Substitutions in an antibody Fv designed against a Burkholderiales translational machinery protein

The target was a translational machinery protein from Burkholderiales, or possibly one domain of it. The site was a mostly helical surface that continued through a short loop into a strand.

Target sequence: MSLNNAVVWLDHVKAHVIHFDKDAAESESLKTHSTHPHPHVKHGDSHASEDDNTRFYNEIAATLKDSQQILVVGPAGEKTAFMKHLTANATAIADKVKAVETVDHPSDSQLLSFARQHFISAGGLQ

Starting Fv sequence: VH: QVQLVQSGAEVKKPGSSVKVSCKASGGSINEYAVSWVRQAPGQGLEYLGWILDLIEFEKYNEKFKGRVTITADKSTSTAYMELSSLRSEDTAVYYCARGRQFVSGWSGLLGYWGQGTMVTVSS VL: DVVMTQSPLSLPVTLGQPASISCRSSQSLVPYYGVTYLYWFQQRPGQSPRRLIYKVSNRASGVPDRFSGSGSGTDFTLKISRVEAEDVGVYYCMQYLDGSITFGQGTKLEIK

Predicted structure:
């Protein structure tokens, strides 16, 4: 793939990944496998399992394996959890993340514009 | 250029604690990996742990687990290392080191070093 | 834990001659995606350590080109093509694997 830059936006249900350069872009969406306890489990302190989050983060990481520069964004804590996952489990990908920023629910076109401008301001869009 | 300036030398009794500070000038602390490394007199380098405050990531050398705590204060651009239950074998120079780049690249580890802080543990 | 073993531990060298330092890890340092986080540091007498080499073979900014790193898997080498007086000091290899860091025991380079 010739599109060397990536931006990942994620929240607790989905991720949007855009691979791009100055002229072209390709996007894809990924969804979590579950964020809620099984319906018959009534005891209240159970949330999404660690396995569900790990599987989701591994799927996102797989989209990034050939990227040279990565921007990770999102509205809440999932960007931090994803970065913890990458730092612990996929160091080579974590090394290519240039920033982690808060971005609330953008359209794909807004996300791409944000990411392009970010890398231009940081000294180069590849 | 970032400079890391550490707190001054300390003399401590066995069983006490020490807290060494590491202030970044010309840069920040919370977006970068900050590591602590020590060197006993005449000995090699020994890793204690590192943090990346922005993503709430911490990792400690198992040898020191339970005795070492590493923290960062964004508002003062200062990292701290606290070592408790001091023993004579904890006598060493303690170094902080910060990454050169945000999380990405080379893991950012150990690119800038502080001047070292001598901690002497004697009865 | 990954154990890093350096050899030799003491390396007397004549000025202008090459020097070579070996570092061996107790397990392979090839993580997912084929990147190896192996570093070399220099500590001159009375000074803080400084990074020489990152990711096996990349020289850090300001490091002379007489320093080079190589290796893969479990076996890594730091070479100095022509030793100068300023190269006196202790050299450490270091590994980073999935958040964990360990140093070799050090190699003291001295001028004969």
């Amino acid at each position: 793939m010739s599109l060397n830059n990536a931006v990942v936006w994620l929240d607790h249900v989905k991720a949007h990944v855009i691979h791009f350069d100055k002229d072209a872009a390709e996007s894809e969406s990924l969804k979590t496998h579950s964020t809620h306890p099984h319906p018959h489990v009534k005891h209240g302190d159970s949330h999404a399992s660690e396995d569900d989050n790990t599987r989701f983060y591994n799927e996102i990481a797989a989209t990034l394996k050939d990227s040279q520069q990565i921007l990770v964004v999102g509205p809440a804590g999932e960007k931090t959890a994803f970065m913890k996952h990458l730092t612990a489990n996929a160091t080579a990908i974590a090394d290519k993340v240039k920033a982690v920023e808060t971005v609330d629910h953008p359209s794909d076109s807004q996300l791409l514009s944000f990411a392009r401008q970010h890398f231009i301001s940081a000294g180069g869009l590849q | 250029q970032v400079q890391l300036v550490q707190s001054g030398a300390e003399v401590k009794k066995p069983g006490s604690s020490v807290k060494v500070s590491c202030k970044a000038s010309g840069g920040s602390i919370n977006e970068y990996a900050v590591s602590w490394v020590r060197q006993a007199p005449g000995q090699g380098l020994e890793y204690l742990g590192w943090i990346l405050d922005l993503i709430e990531f911490e990792k400690y050398n198992e040898k020191f687990k339970g005795r070492v705590t590493i923290t960062a204060d964004k508002s003062t651009s200062t990292a701290y290392m606290e070592l408790s239950s001091l023993r004579s074998e904890d006598t060493a120079v303690y170094y902080c080191a910060r990454g050169r780049q945000f999380v990405s690249g080379w893991s950012g580890l150990l690119g800038y070093w502080g001047q070292g802080t001598m901690v002497t543990v004697s009865s | 834990d990954v154990v890093m073993t350096q050899s030799p531990l003491s390396l007397p060298v004549t000025l202008g001659q090459p020097a070579s330092i070996s570092c061996r890890s107790s397990q392979s340092l090839v993580p997912y995606y084929g990147v190896t986080y192996l570093y070399w540091f220099q500590q001159r007498p009375g000074q803080s350590p400084r990074r020489l080499i990152y990711k096996v073979s990349n020289r850090a900014s300001g490091v002379p080109d007489r320093f080079s790193g190589s290796g893969s898997g479990t076996d890594f080498t730091l070479k100095i093509s022509r030793v100068e007086a300023e190269d006196v000091g202790v050299y450490y290899c270091m590994q980073y694997l999935d958040g964990s860091i360990t140093f070799g025991q050090g190699t003291k380079l001295e001028i004969k």

All structures and binding outcomes described here were computational predictions, and none was measured experimentally. Heavy- and light-chain residues carry the prefixes H: and L:, and unprefixed residues belong to the target. Numbering is sequential along each chain and follows no antibody scheme.

In the starting model, CDR-H2 lay against helical residues Met83, Lys84 and Thr87, while CDR-H3 reached Asp95 and the stretch from Val97 to Ala99. The light chain covered Ala90 to Ile93 and also met Lys65 and Asp95. Each variant was made from, and compared with, the best design at that point, termed the parent sequence.

(1) L:Tyr33 to Ile was combined with L:Asp98 to Gln. The CDR-L1 tyrosine had rested against Lys65, Ala90 and Ile93, and the CDR-L3 aspartate had grazed Ala88 and Thr91. The pair was predicted to impair binding and was not retained. The variant could not be placed reliably on the target. Loss of the broad aromatic surface was a plausible cause, although neither substitution was tested alone.

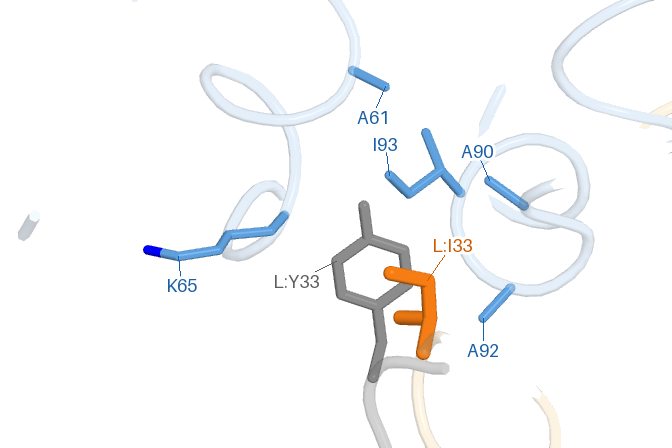
L:Tyr33 to Ile, with the old side chain in gray, the new one in orange, and target residues including Lys65, Ala90 and Ile93 in blue. Dashes in these pictures mark polar contacts in a single prediction; some don't hold up in repeat predictions, and the text doesn't count them.

(2) H:Phe102 to Asp and H:Ser104 to Leu were made together in CDR-H3. The phenylalanine had contacted Lys98 and Ala99, while the serine had sat against Asp95 and hydrogen-bonded to the backbone of Asp95 and Val97. Predicted affinity was lower, and the parent sequence was kept. No dependable model of the complex emerged. Leucine has no hydroxyl and may have crowded the target backbone, and the new charge may also have been unfavorable.

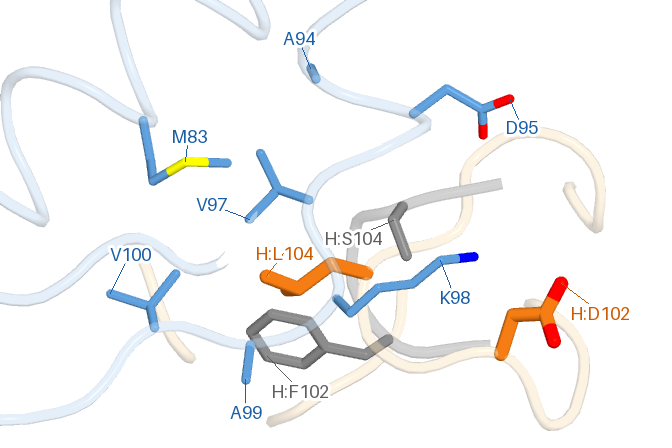
H:Ser104 to Leu and H:Phe102 to Asp near target Asp95, Val97, Lys98 and Ala99.

(3) H:Ser104 to Tyr was paired with L:Gly99 to Leu. The serine had bonded to the backbone of Asp95 and Val97, whereas the CDR-L3 glycine had no consistent target contact. This variant came out behind in the prediction and was dropped. Its binding geometry was uncertain, but the result again suggested limited room at H:104, without excluding a cost from the leucine.

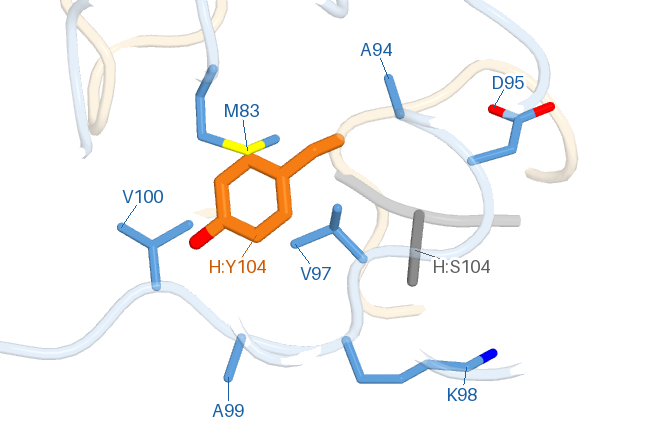
H:Ser104 to Tyr, superimposed on the parent pose, with target Asp95, Val97 and their neighbors.

(4) H:Trp106 to Leu in CDR-H3 accompanied L:Tyr96 to Phe in CDR-L3. The tryptophan had only brushed Asp95, and the tyrosine had packed against Thr91. Predicted affinity was essentially unchanged, so the parent sequence stood. The leucine contacted Thr91 and Asp95 and bonded to the latter through its backbone, while the phenylalanine preserved the Thr91 contact. H:Ser104 lost its bond to the Asp95 backbone, so gains and losses may have cancelled.

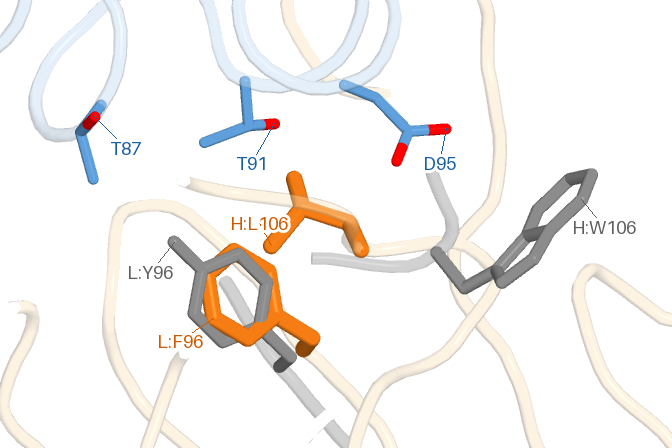
H:Trp106 to Leu and L:Tyr96 to Phe beside target Thr87, Thr91 and Asp95.

(5) L:Gly99 to Ala was made alone, at a CDR-L3 position without persistent target contact. The substitution was predicted to improve binding and entered the parent sequence. The alanine likewise stayed clear of the target, but L:Tyr96 gained a hydrogen bond to the Thr87 backbone and H:Phe57 gained contact with Lys84. Because alanine restricts backbone motion more than glycine does, it may have acted indirectly by steadying the loop.

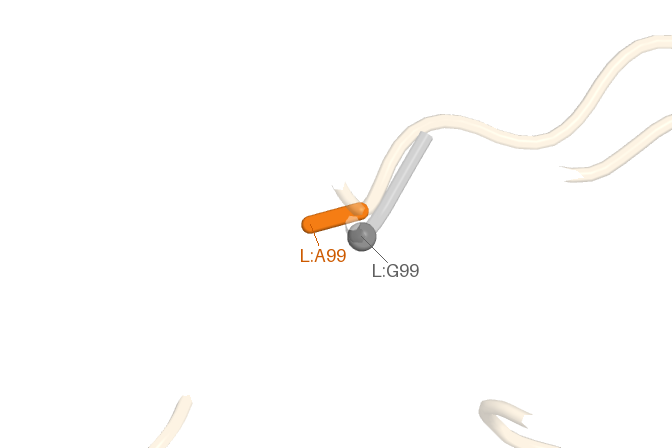
L:Gly99 to Ala, with no target residue near enough to be drawn.

(6) L:Val30 to Leu enlarged a CDR-L1 residue that had not consistently touched the target. The variant came out about level in the prediction and was not adopted. The leucine also found no stable partner, which probably explained the neutral result, although H:Ser104 gained some packing against Val97.

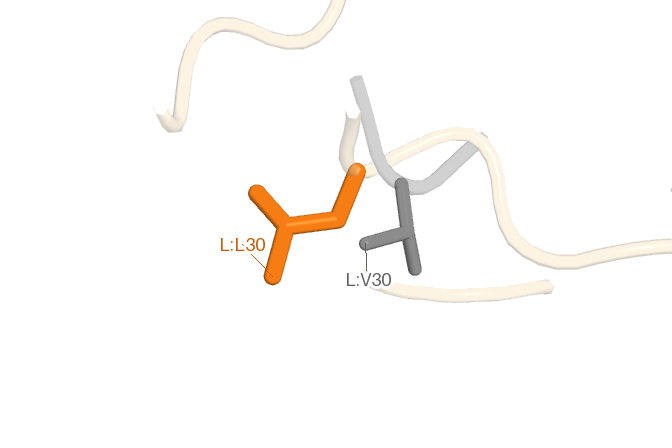
L:Val30 to Leu, with no target residue within drawing range.

(7) H:Trp106 to His was combined with L:Lys55 to Asn. In the current parent sequence, the tryptophan lay against Thr87, Thr91 and Ala94, and the CDR-L2 lysine formed a salt bridge with Asp95. The variant was expected to be a weaker binder and was set aside. The histidine still contacted both threonines and bonded to Asp95 through its backbone, but the asparagine made no lasting contact. Removing the positive charge beside Asp95 was a likely cost, though the smaller ring may have contributed.

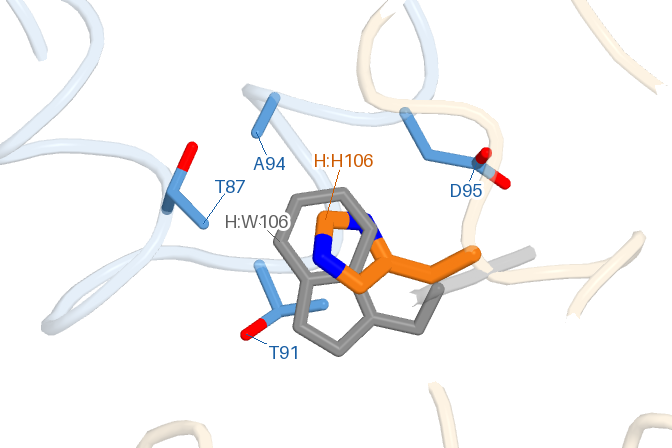
H:Trp106 to His beside target Thr87, Thr91, Ala94 and Asp95.

(8) L:Tyr37 to Thr replaced a CDR-L1 residue that had packed against Thr91, Ala92 and Asp95 and hydrogen-bonded to Asp95. This single substitution was predicted to diminish binding sharply and was discarded. No reliable pose was obtained. Threonine retains a hydroxyl, but it was probably too short to reach Asp95 or fill the space left by the ring.

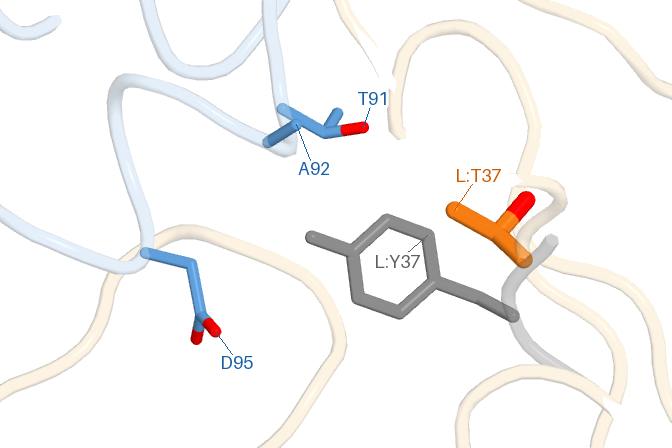
L:Tyr37 to Thr facing target Thr91, Ala92 and Asp95.

(9) H:Gly105 to Ser added a side chain to a CDR-H3 residue in marginal contact with Asp95. Binding was predicted to remain much the same, and the parent sequence was retained. The serine formed a hydrogen bond to Asp95, whose benefit may have been offset by the cost of removing water from the polar groups.

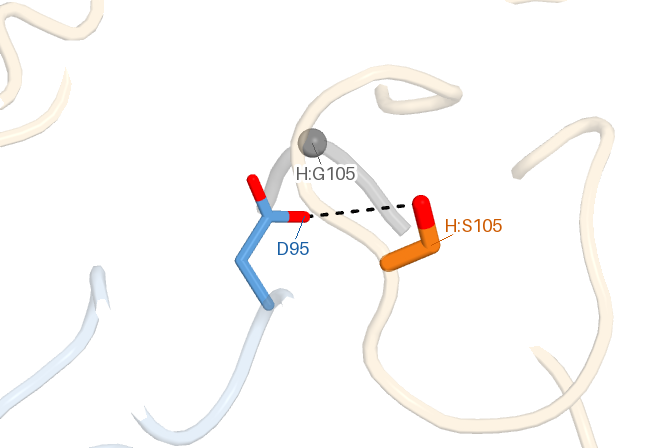
H:Gly105 to Ser near target Asp95, with the parent superimposed on the variant pose.

(10) H:Glu58 to Thr in CDR-H2 was paired with L:Val35 to Lys in CDR-L1. The glutamate had no regular target partner, while the valine had rested on Ala92. Predicted affinity was far lower, and neither substitution was kept. The complex could not be modelled with confidence. A long, charged lysine probably suited the small nonpolar contact poorly, although an indirect effect of the heavy-chain change remained possible.

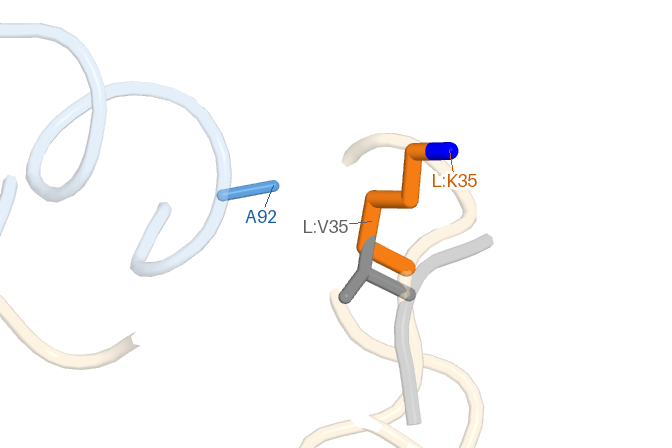
L:Val35 to Lys next to target Ala92.

(11) H:Phe102 to Pro and H:Trp106 to His altered two CDR-H3 aromatics. The first had contacted Lys98 and Ala99, and the second Thr87, Thr91 and Ala94. Together they were predicted to boost binding, and the variant became the parent sequence. The proline only skimmed Val97, but neighboring H:Val103 now met Lys98. The histidine lay against Thr91, Ala94 and Asp95, with a backbone hydrogen bond to Asp95. The L:Lys55 salt bridge, the L:Tyr96 bond to Thr87 and a contact between L:Tyr32 and Ala90 were lost, so contacts alone did not explain the gain. Proline may have favored a useful loop shape, but its effect was not isolated.

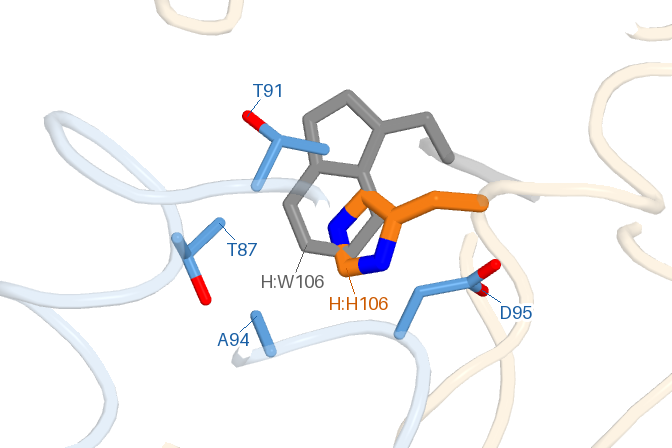
H:Trp106 to His among target Thr87, Thr91, Ala94 and Asp95.

(12) H:Ile55 to Asp and H:Phe57 to Ser were introduced in CDR-H2. The isoleucine had packed against Met83, and the phenylalanine against Lys84 and Thr87. The variant was expected to be a much weaker binder and was not carried forward. Its position on the target was unresolved. Smaller polar residues presumably could not replace the hydrophobic cover on this helix, even with Lys84 near the new aspartate.

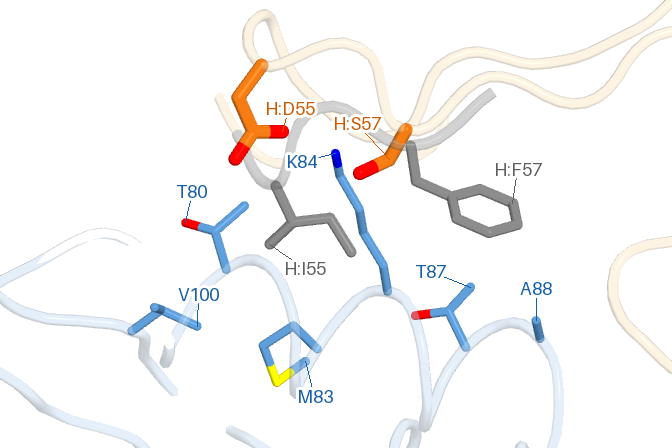
H:Ile55 to Asp and H:Phe57 to Ser, superimposed on the parent pose, near target Met83, Lys84 and Thr87.

(13) H:Ser104 to Gly was combined with L:Pro31 to Asn. The serine had touched Asp95 and Lys96 and bonded to the backbone of Asp95 and Val97, while the CDR-L1 proline had no sustained contact. The variant came out ahead in the prediction and replaced the parent sequence. The glycine made backbone-to-backbone hydrogen bonds with Asp95 and Val97. The asparagine lightly touched Thr91 and Ala92, and L:Tyr33 gained contact with Ala92. A closer approach of CDR-H3, a relaxation of CDR-L1, or both could have been responsible.

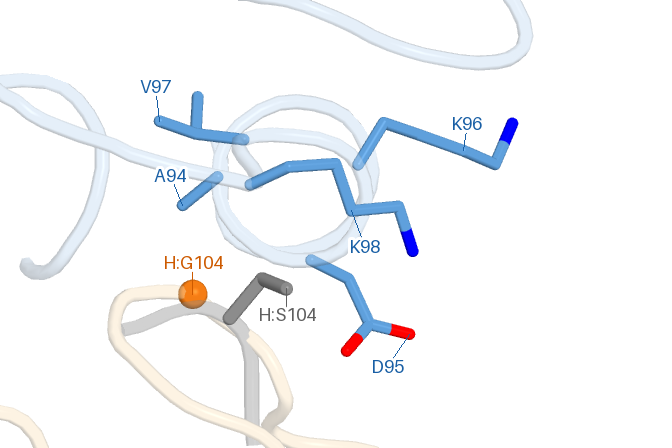
H:Ser104 to Gly alongside target Ala94 through Lys98.

(14) H:His106 to Trp was paired with L:Tyr32 to Gln. The histidine had contacted Thr91, Ala94 and Asp95, while the CDR-L1 tyrosine no longer engaged the target consistently. Predicted affinity was higher, and both substitutions were kept. The tryptophan preserved the histidine's contacts, reached Thr87 and hydrogen-bonded to the Thr91 backbone, and the glutamine bonded to the Asn89 backbone. Asp95 exchanged its bonds with H:Gly104 and H:Ser107 for bonds with the H:Gly105 backbone and regained the L:Lys55 salt bridge. Both the larger ring and the new amide bond to the target may have helped.

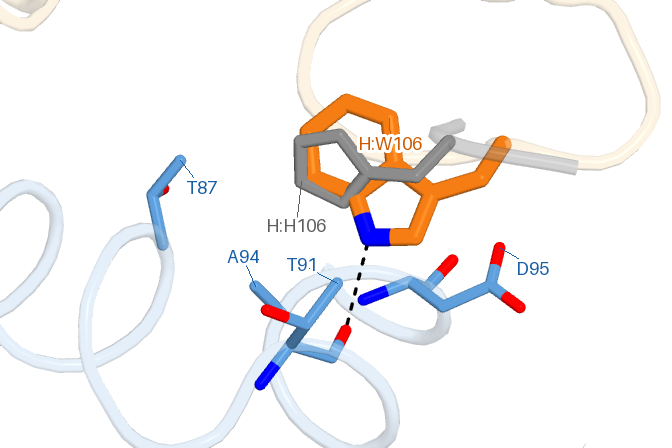
H:His106 to Trp against target Thr87, Thr91, Ala94 and Asp95.

Variant 14 was the best design overall, with a confidently modelled interface and far higher predicted affinity than the start. Its net substitutions were H:Phe102 to Pro, H:Ser104 to Gly, L:Pro31 to Asn, L:Tyr32 to Gln and L:Gly99 to Ala.

Final Fv sequence: VH: QVQLVQSGAEVKKPGSSVKVSCKASGGSINEYAVSWVRQAPGQGLEYLGWILDLIEFEKYNEKFKGRVTITADKSTSTAYMELSSLRSEDTAVYYCARGRQPVGGWSGLLGYWGQGTMVTVSS VL: DVVMTQSPLSLPVTLGQPASISCRSSQSLVNQYGVTYLYWFQQRPGQSPRRLIYKVSNRASGVPDRFSGSGSGTDFTLKISRVEAEDVGVYYCMQYLDASITFGQGTKLEIK

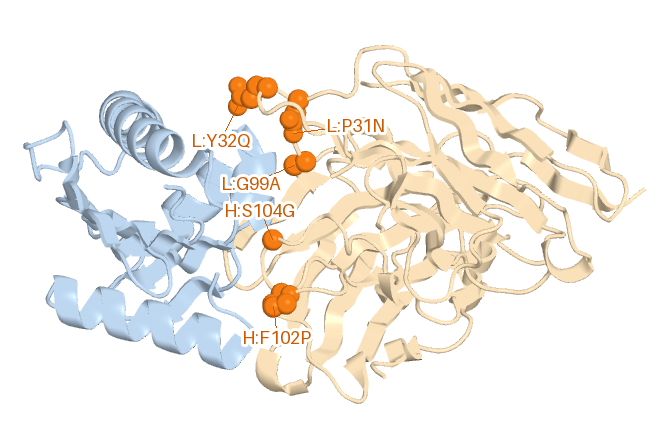
The final complex, with the target in pale blue, the Fv in pale orange, and side chains that differ from the start as orange spheres.

The predictions favored a binder that surrounded Asp95 with polar partners: the hydroxyl of L:Tyr37, the positive charge of L:Lys55 and the CDR-H3 backbone. Along the helical surface they favored aromatic or aliphatic side chains, with H:Trp50, H:Ile55 and H:Phe57 over Met83 to Ala88, and L:Tyr33, L:Val35 and L:Tyr96 over Ala90 to Ile93. Position H:106 accepted several residues depending on context, with tryptophan making the broadest contacts in the final model. At the edges, H:Val103 covered Val97 to Val100 and L:Gln32 bonded to the Asn89 backbone. Loop shape also appeared to matter, since alanine at L:99 was favored alone, and proline at H:102 and glycine at H:104 were each favored as part of a pair. The predictions argued against shortening L:Tyr37 and, on the evidence of paired substitutions, against bulk at H:104, charge at L:35, loss of the L:33 ring or the L:55 lysine, and polar replacements for the hydrophobic CDR-H2 contacts.